Nanobody binding to a RelE/ParE family toxin

How can a binder cover hydrophobic side chains on a helical surface while also satisfying the charged and polar groups among them? Burying carbon is generally favorable, but a polar group stripped of water needs a new partner. This is the problem posed by a site, formed from helices and a neighboring strand, on a RelE/ParE family toxin of a type II toxin-antitoxin system from Gammaproteobacteria.

Target sequence: MAFTLSQQAEQDLIDIFITGAKQFGIAQAKRYHLQFKNTFEFLAAHPQAAPLRTEIEPPVRIHPTGSHLVIYQQMVDSSIFIIRICHSHEDWLSKGF

Starting nanobody: EVQLQASGGGFVQPGGSLRLSCAASGSLDDIPGVGWFRQAPGKEREFVSAIVSLIIERSYYADSVKGRFTISRDNSKNTVYLQMNSLRAEDTATYYCAPYQRGKPVKEYDYWGQGTQVTVSS

Computed backbone of the complex, before any changes:
């Protein structure tokens, strides 16, 4: 099963990489991004691993990775679409989808 | 730190093609992506194209070059290329490549290298 990233999710990953590389070094930033890749592959294999949050518009699924939350949807073709990657202490509902 | 060196510029007639190279001193995997920028005499430096290769590879283009330029990455050569087709006089500029940081204004980049000159003239 495949996954794709929104433009905003890609920018989220870029920001996370740059911040992590500055604070903890390039090696740690690369290890953290491997965790995201593994999470996306896991969610692509198990698109319904996280419950659907119908209280959110549009409805989304939310799965943690490290200190971040992966916000995604299952598409009609059973692939997943990664919408945003938000810090777990952030007001991610107000960022807009 | 990864250092990037642009090369491959030259003189070309309008409608011609040219391929620029951005060779990295370290691994391209150590940076989120590579951006191409250009500066014509008397003008501000502007964004041209970028390739982001964190998890999924994606390419971005300024509107003025979309459809004519193609950015690509060759991992075996640790190099990013900018294929420039259908060149016009207004593409004449010094071209630079740099580690790409979205949301960072072009004027706030502090490392630019020497760049490579592209001259489109009949």

All structures and binding outcomes here come from computation, and none has been measured. Residues are numbered sequentially along each chain, without an antibody numbering scheme. Every change is made in the binder and compared with the reference, meaning the best design so far, beginning with the starting nanobody.

1. What does R102Y do in CDR3, where the arginine lies against target Q11? Predicted affinity falls sharply, and the reference stays. The variant cannot be placed reliably on the target, so its contacts are unknown. A rigid ring may fit poorly where a flexible chain could adapt.

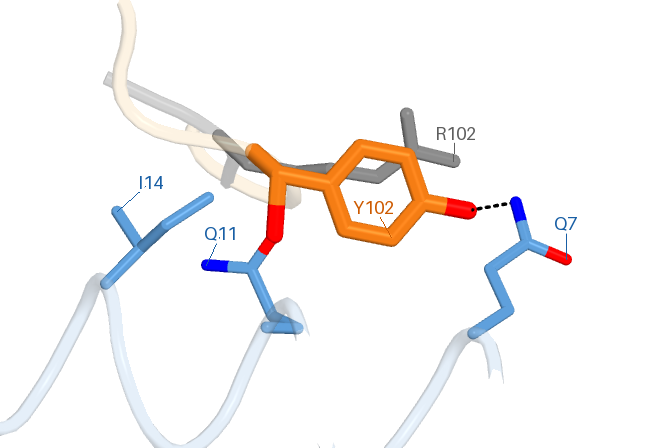
R102Y is shown near target Q7, Q11 and I14, with the old side chain gray, the new one orange and target residues blue. Each close-up shows one of several predicted models, with close polar atoms joined by dashes; the text follows the consensus of the predictions, so the two can differ.

2. Does branching matter in L54I, at a CDR2 leucine nestled among target L13, I14, F17 and H33? The change is predicted to be about neutral and is not kept. Isoleucine reaches the same residues, while binder P32 loses contact with target I18. In this setting, the two hydrophobic isomers seem to serve similarly.

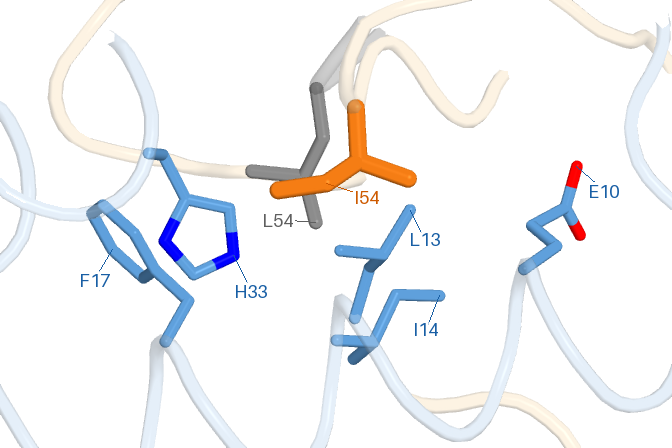
L54I is shown among target E10, L13, I14, F17 and H33.

3. What follows from G33A, at a CDR1 glycine with no lasting target contact? The result is a large predicted gain, and this design becomes the reference. The new methyl only grazes target I14, but CDR3 engages further: binder Q101 meets target I14 and hydrogen-bonds to target D15, and binder R102 forms a salt bridge with target D12. Binder P32 and I56 give up some packing. Alanine may act indirectly, restricting the backbone and helping to position the neighboring loop.

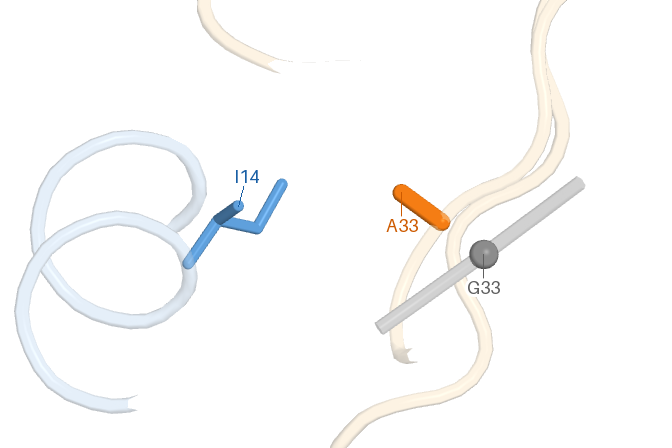
G33A is shown beside target I14.

4. How does G103Y fare, at a CDR3 glycine that just brushes target Q11? It is strongly disfavored by the calculation. Tyrosine lies against target Q7, Q8 and Q11 and hydrogen-bonds to that Q7, yet binder Q101 leaves target I14 and binder R102 loses its salt bridge to target D12. The ring probably makes its own contacts at the expense of the loop's arrangement.

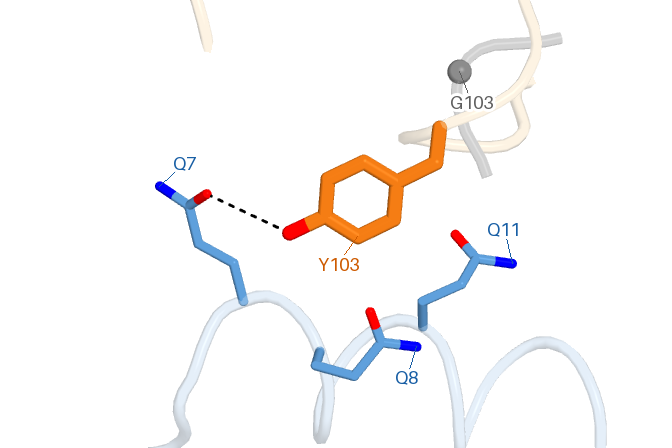
G103Y is shown with target Q7, Q8 and Q11.

5. With binder A33 in place, what does L54I do at the leucine touching target L13, I14, F17 and H33? This time it is predicted to be beneficial, and it is carried forward. Its own partners are unchanged, while binder I56 regains target L5 and binder R58 loses packing against target E10. The contacts do not clearly explain the difference from trial 2, but the same change can evidently fare differently in another background.

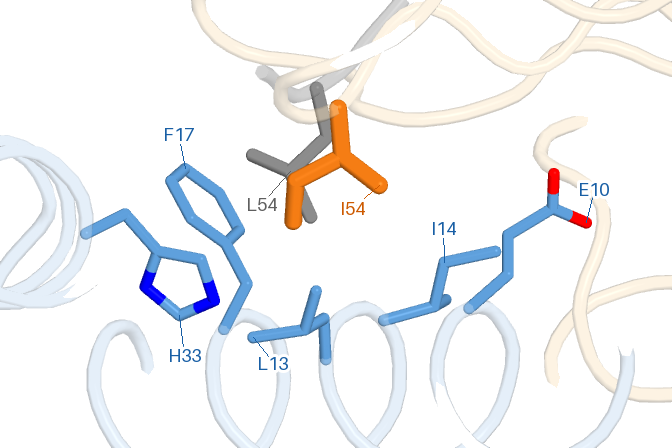
L54I is shown surrounded by target E10, L13, I14, F17 and H33.

6. What happens when S53Y, Q101I and R102G come together? In the reference, binder S53 has no steady partner, and binder Q101 touches target I18 and hydrogen-bonds to target D15. Binder R102 lies against target Q11 and pairs with target D12 and D15, close to the like charge of target R84. The variant is predicted to bind better and becomes the reference. Binder Y53 stays unengaged, I101 keeps the contact with target I18, and G102 skims target Q11 and I14. The backbone at binder I101 and G103 now hydrogen-bonds to target Q11, and binder K104 pairs with target D15, although binder E108 loses its salt bridge to target K22. Removing arginine may ease repulsion and let the loop settle, but no single change can be credited.

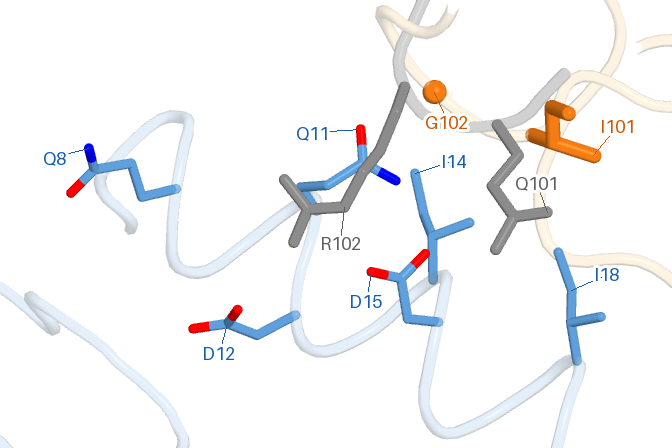
Q101I and R102G are shown with target Q8, Q11, D12, I14, D15 and I18.

7. What is the joint effect of D30Q, I55A and I56V? Binder D30 in CDR1 touches target I26 and pairs with target K30. In CDR2, I55 sits among target F3, L13, F36, K37 and F40, and I56 covers target F3, T4 and L5. The combination brings a large predicted loss. No dependable binding geometry emerges. Shrinking two hydrophobic side chains and removing a charge could each contribute.

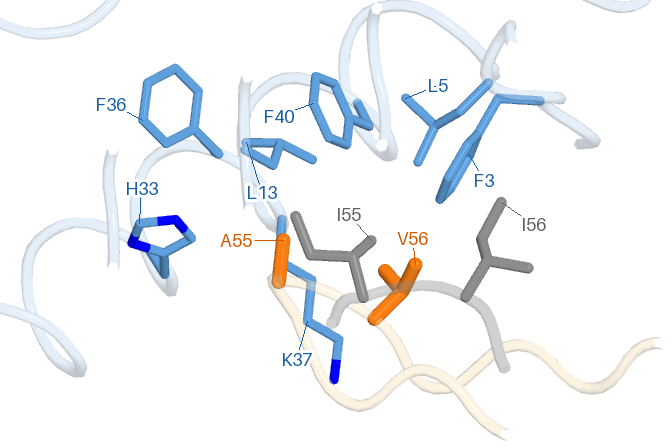
I55A and I56V are shown near target F3, L5, L13, F36, K37 and F40.

8. What comes of R58Y in CDR2, where arginine rests on target L5, hydrogen-bonds to its backbone and forms a salt bridge with target E10? The variant is predicted to bind far worse. Its placement is uncertain, but tyrosine lacks the positive charge and probably cannot bridge the acid and the backbone as arginine does.

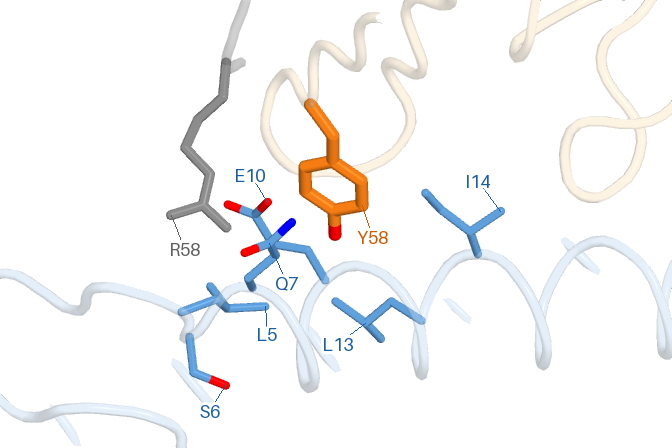
R58Y is shown near target L5, S6, Q7 and E10.

9. How does I56E affect the position that covers F3, T4 and L5 on the target's strand? It is predicted to be strongly deleterious. Glutamate keeps only target F3. Binder I55 gains target L5 but loses target F36, and the CDR3 backbone hydrogen bonds to target Q11 disappear. A carboxylate is costly to dehydrate, which likely makes it a poor cover for this largely nonpolar patch.

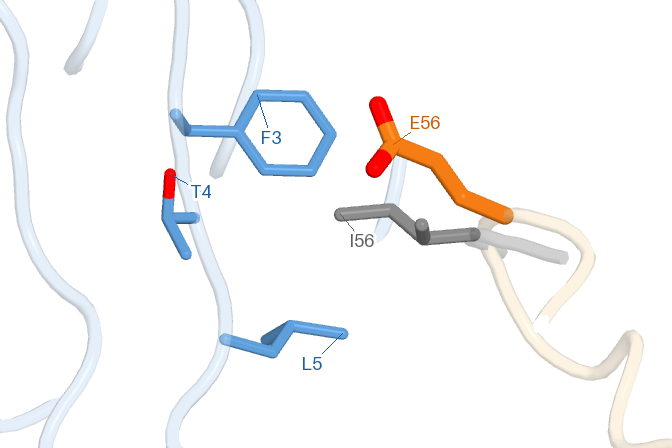
I56E is shown against target F3, T4 and L5.

10. What does D30S do, given that the aspartate touches target I26 and pairs with target K30? Predicted affinity falls, so aspartate stays. Serine still reaches target I26, but the salt bridge is gone. With no other contact altered, the missing charge pair is the likely cause.

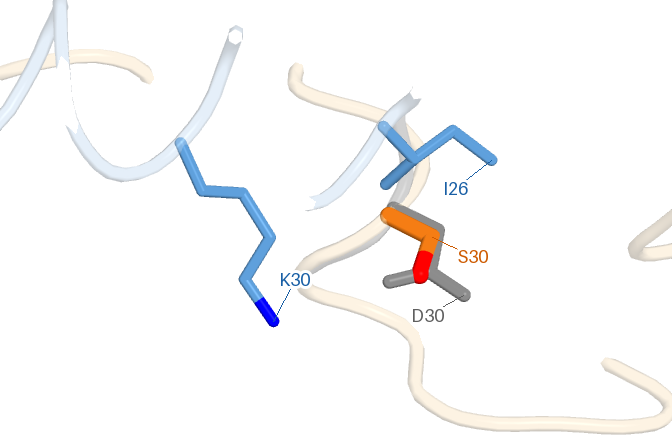
D30S is shown with target I26 and K30.

11. How does the site respond to V52Y, at a CDR2 valine lying against target E10 and I14? The calculation strongly disfavors it. Tyrosine retains only target I14. Despite some new contacts nearby, binder I54 loses target L13 and I14, and binder I55 loses target F36. The larger side chain may lever its neighbors out of their seats.

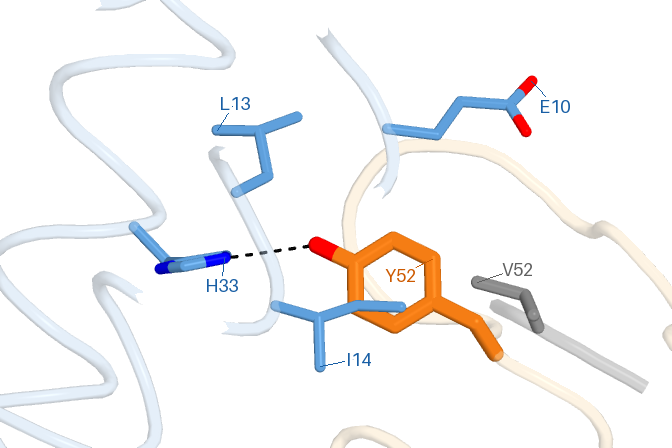
V52Y is shown near target E10, L13, I14 and H33.

12. What is the effect of I54S, where isoleucine contacts target L13, I14, F17 and H33? There is a large predicted loss. The model finds no trustworthy arrangement for the complex. A short, polar serine presumably leaves this hydrophobic surface poorly filled.

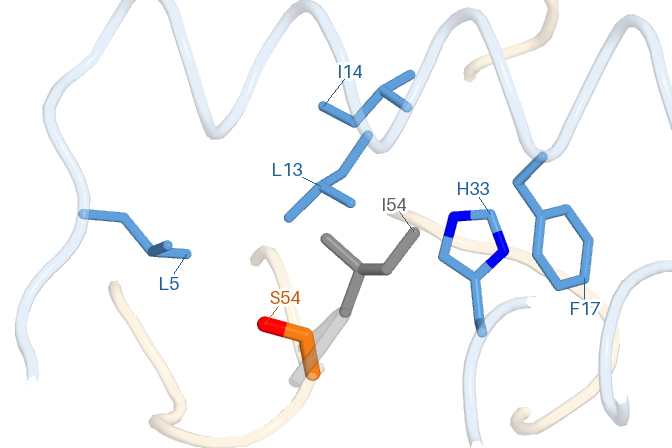
I54S, laid onto the earlier design's pose, is shown with target L5, L13, I14, F17 and H33.

13. What do I31A, I54R and I101V do together? Binder I31 in CDR1 grazes target F17, and binder I54 sits among target L13, I14, F17 and H33. Binder I101 touches target I18 while its backbone bonds to target Q11. Predicted affinity drops steeply. The nanobody shifts on the target, its R54 pairs with target E10, and its A31 and V101 have no stable partners. Arginine may pull the loop away from the hydrophobic patch, although the three changes cannot be separated.

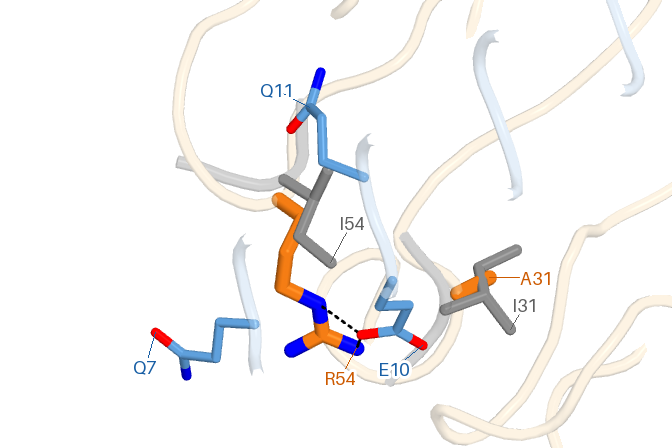
I54R and I31A are shown near target Q7, E10 and Q11, with the old binder laid onto the new pose.

14. What does one more carbon do in V52I, at the valine touching target E10 and I14? This variant is predicted to bind much worse. Isoleucine keeps both partners, but binder I55 loses target L13 and F36. Taken with V52Y, this suggests that extra bulk here disturbs packing further along CDR2.

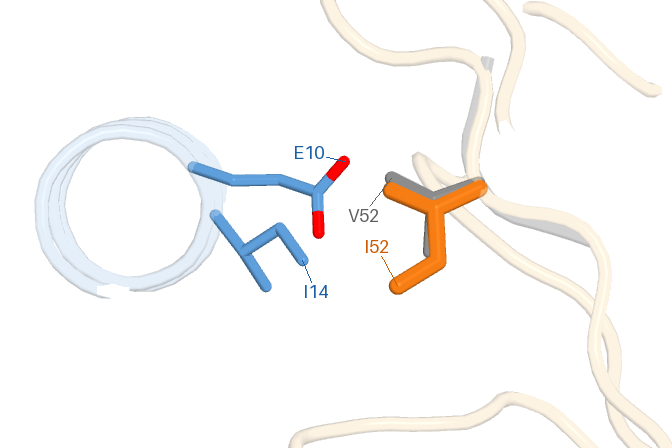
V52I is shown against target E10 and I14.

15. How does the combination of P32S, I55F and Y100H fare? Binder P32 in CDR1 rests on target F17, binder I55 contacts target F3, L13, F36, K37 and F40, and binder Y100 in CDR3 lightly touches target I14. The set is predicted to be highly deleterious. The complex is too uncertain for contacts to be assigned. Phenylalanine may overfill the space that isoleucine occupies, but either of the other changes could also be responsible.

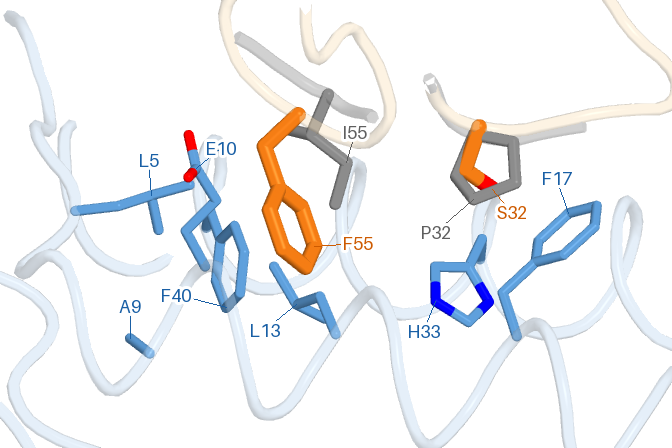
I55F and P32S, laid onto the earlier design's pose, are shown near target L5, L13, F17, H33 and F40.

16. What happens with G102P, at a CDR3 glycine that skims target Q11 and I14? It is disfavored by the calculation. Proline packs against both residues and makes its own backbone hydrogen bond to target Q11. However, the bonds from binder I101 and G103 to that glutamine vanish, as does the salt bridge from binder K104 to target D15. The ring probably prevents a loop shape that glycine allows.

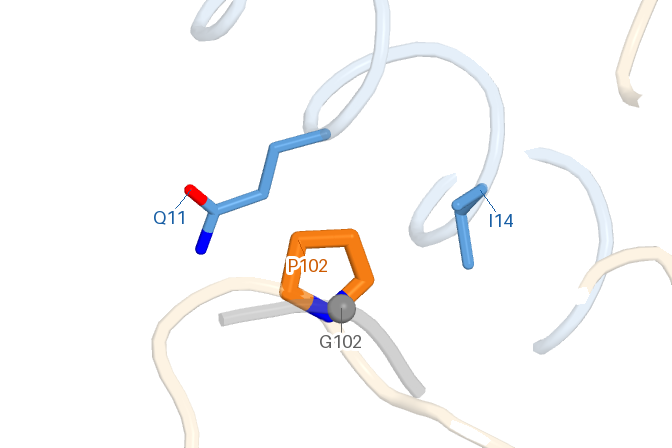
G102P is shown with target Q11 and I14.

17. What results from combining V52M, R58G and G102Y? Binder V52 touches target E10 and I14, binder R58 engages target L5 and E10, and binder G102 brushes target Q11 and I14. The predicted loss is large. No reliable bound structure is obtained. Other replacements at each position were also disfavored, so all three changes may contribute.

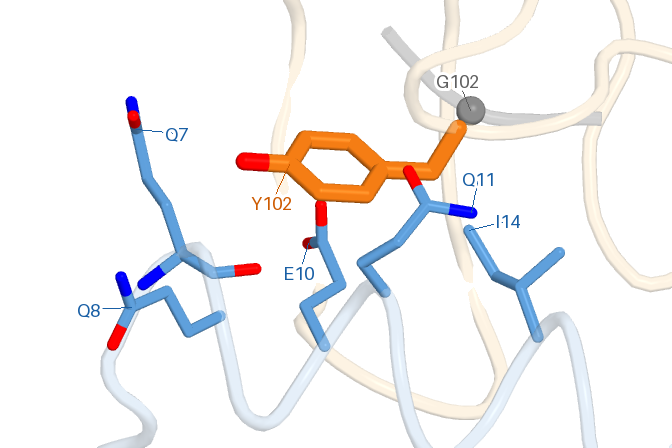
G102Y, laid onto the earlier design's pose, is shown near target Q7, Q8, E10, Q11 and I14.

18. What do I55V, I56S and G102R do as a set? Binder I55 sits among target F3, L13, F36, K37 and F40, binder I56 covers target F3, T4 and L5, and binder G102 grazes target Q11 and I14. Predicted affinity falls a long way. Valine reaches only target F3 and L5, and serine holds no steady contact. Arginine hydrogen-bonds to target Q7 and, through its backbone, to target Q11, while binder I101 loses its bond there. The new polar contacts apparently cannot offset the lost hydrophobic packing, though each change's share is unknown.

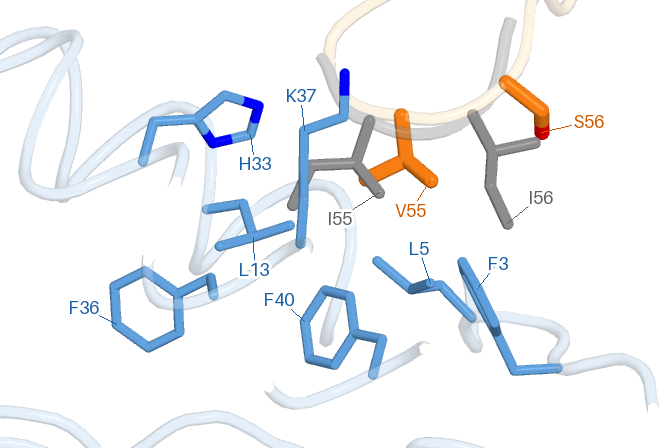
I55V and I56S are shown near target F3, L5, L13, F36, K37 and F40.

The best design overall is the reference established in trial 6, which carries G33A, S53Y, L54I, Q101I and R102G. It is predicted to bind far better than the starting nanobody, and its interface is modelled with confidence.

Final sequence: EVQLQASGGGFVQPGGSLRLSCAASGSLDDIPAVGWFRQAPGKEREFVSAIVYIIIERSYYADSVKGRFTISRDNSKNTVYLQMNSLRAEDTATYYCAPYIGGKPVKEYDYWGQGTQVTVSS

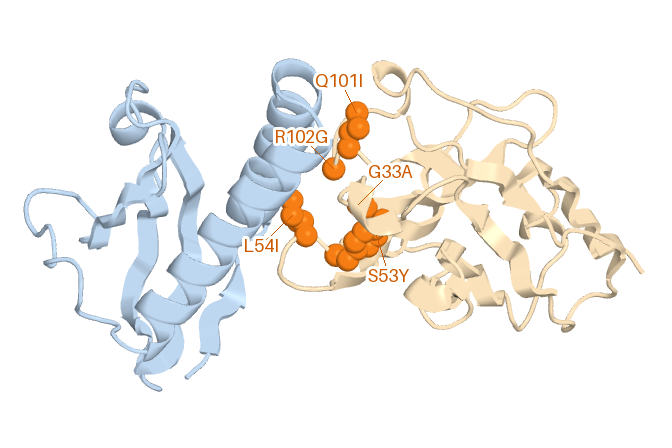
The whole final complex is shown with the target pale blue, the binder pale orange and the side chains that differ from the start as orange spheres.

For this target, the predictions favor a hydrophobic CDR2 with closely fitted side chains. Binder I54 covers target L13, I14, F17 and H33, binder I55 reaches the cluster around target F3, F36 and F40, and binder I56 lies along the target's strand. Beside them, position 52 does best with a compact valine. Alanine is preferred to glycine at binder position 33, probably for its effect on loop shape.

Around this core, the favored design matches charges: binder D30 with target K30, binder R58 with target E10, and binder K104 with target D15. Binder Y60 also hydrogen-bonds to target E10. In CDR3, I101 rests on target I18, and glycines at 102 and 103 appear to let the backbone bond to target Q11.

The predictions argue against polar or charged residues in the hydrophobic core, extra bulk at binder position 52, rings at 102 or 103, and removing the charges at 30 or 58. They also favor judging a change by the whole interface, since a side chain can gain contacts of its own while its neighbors lose theirs.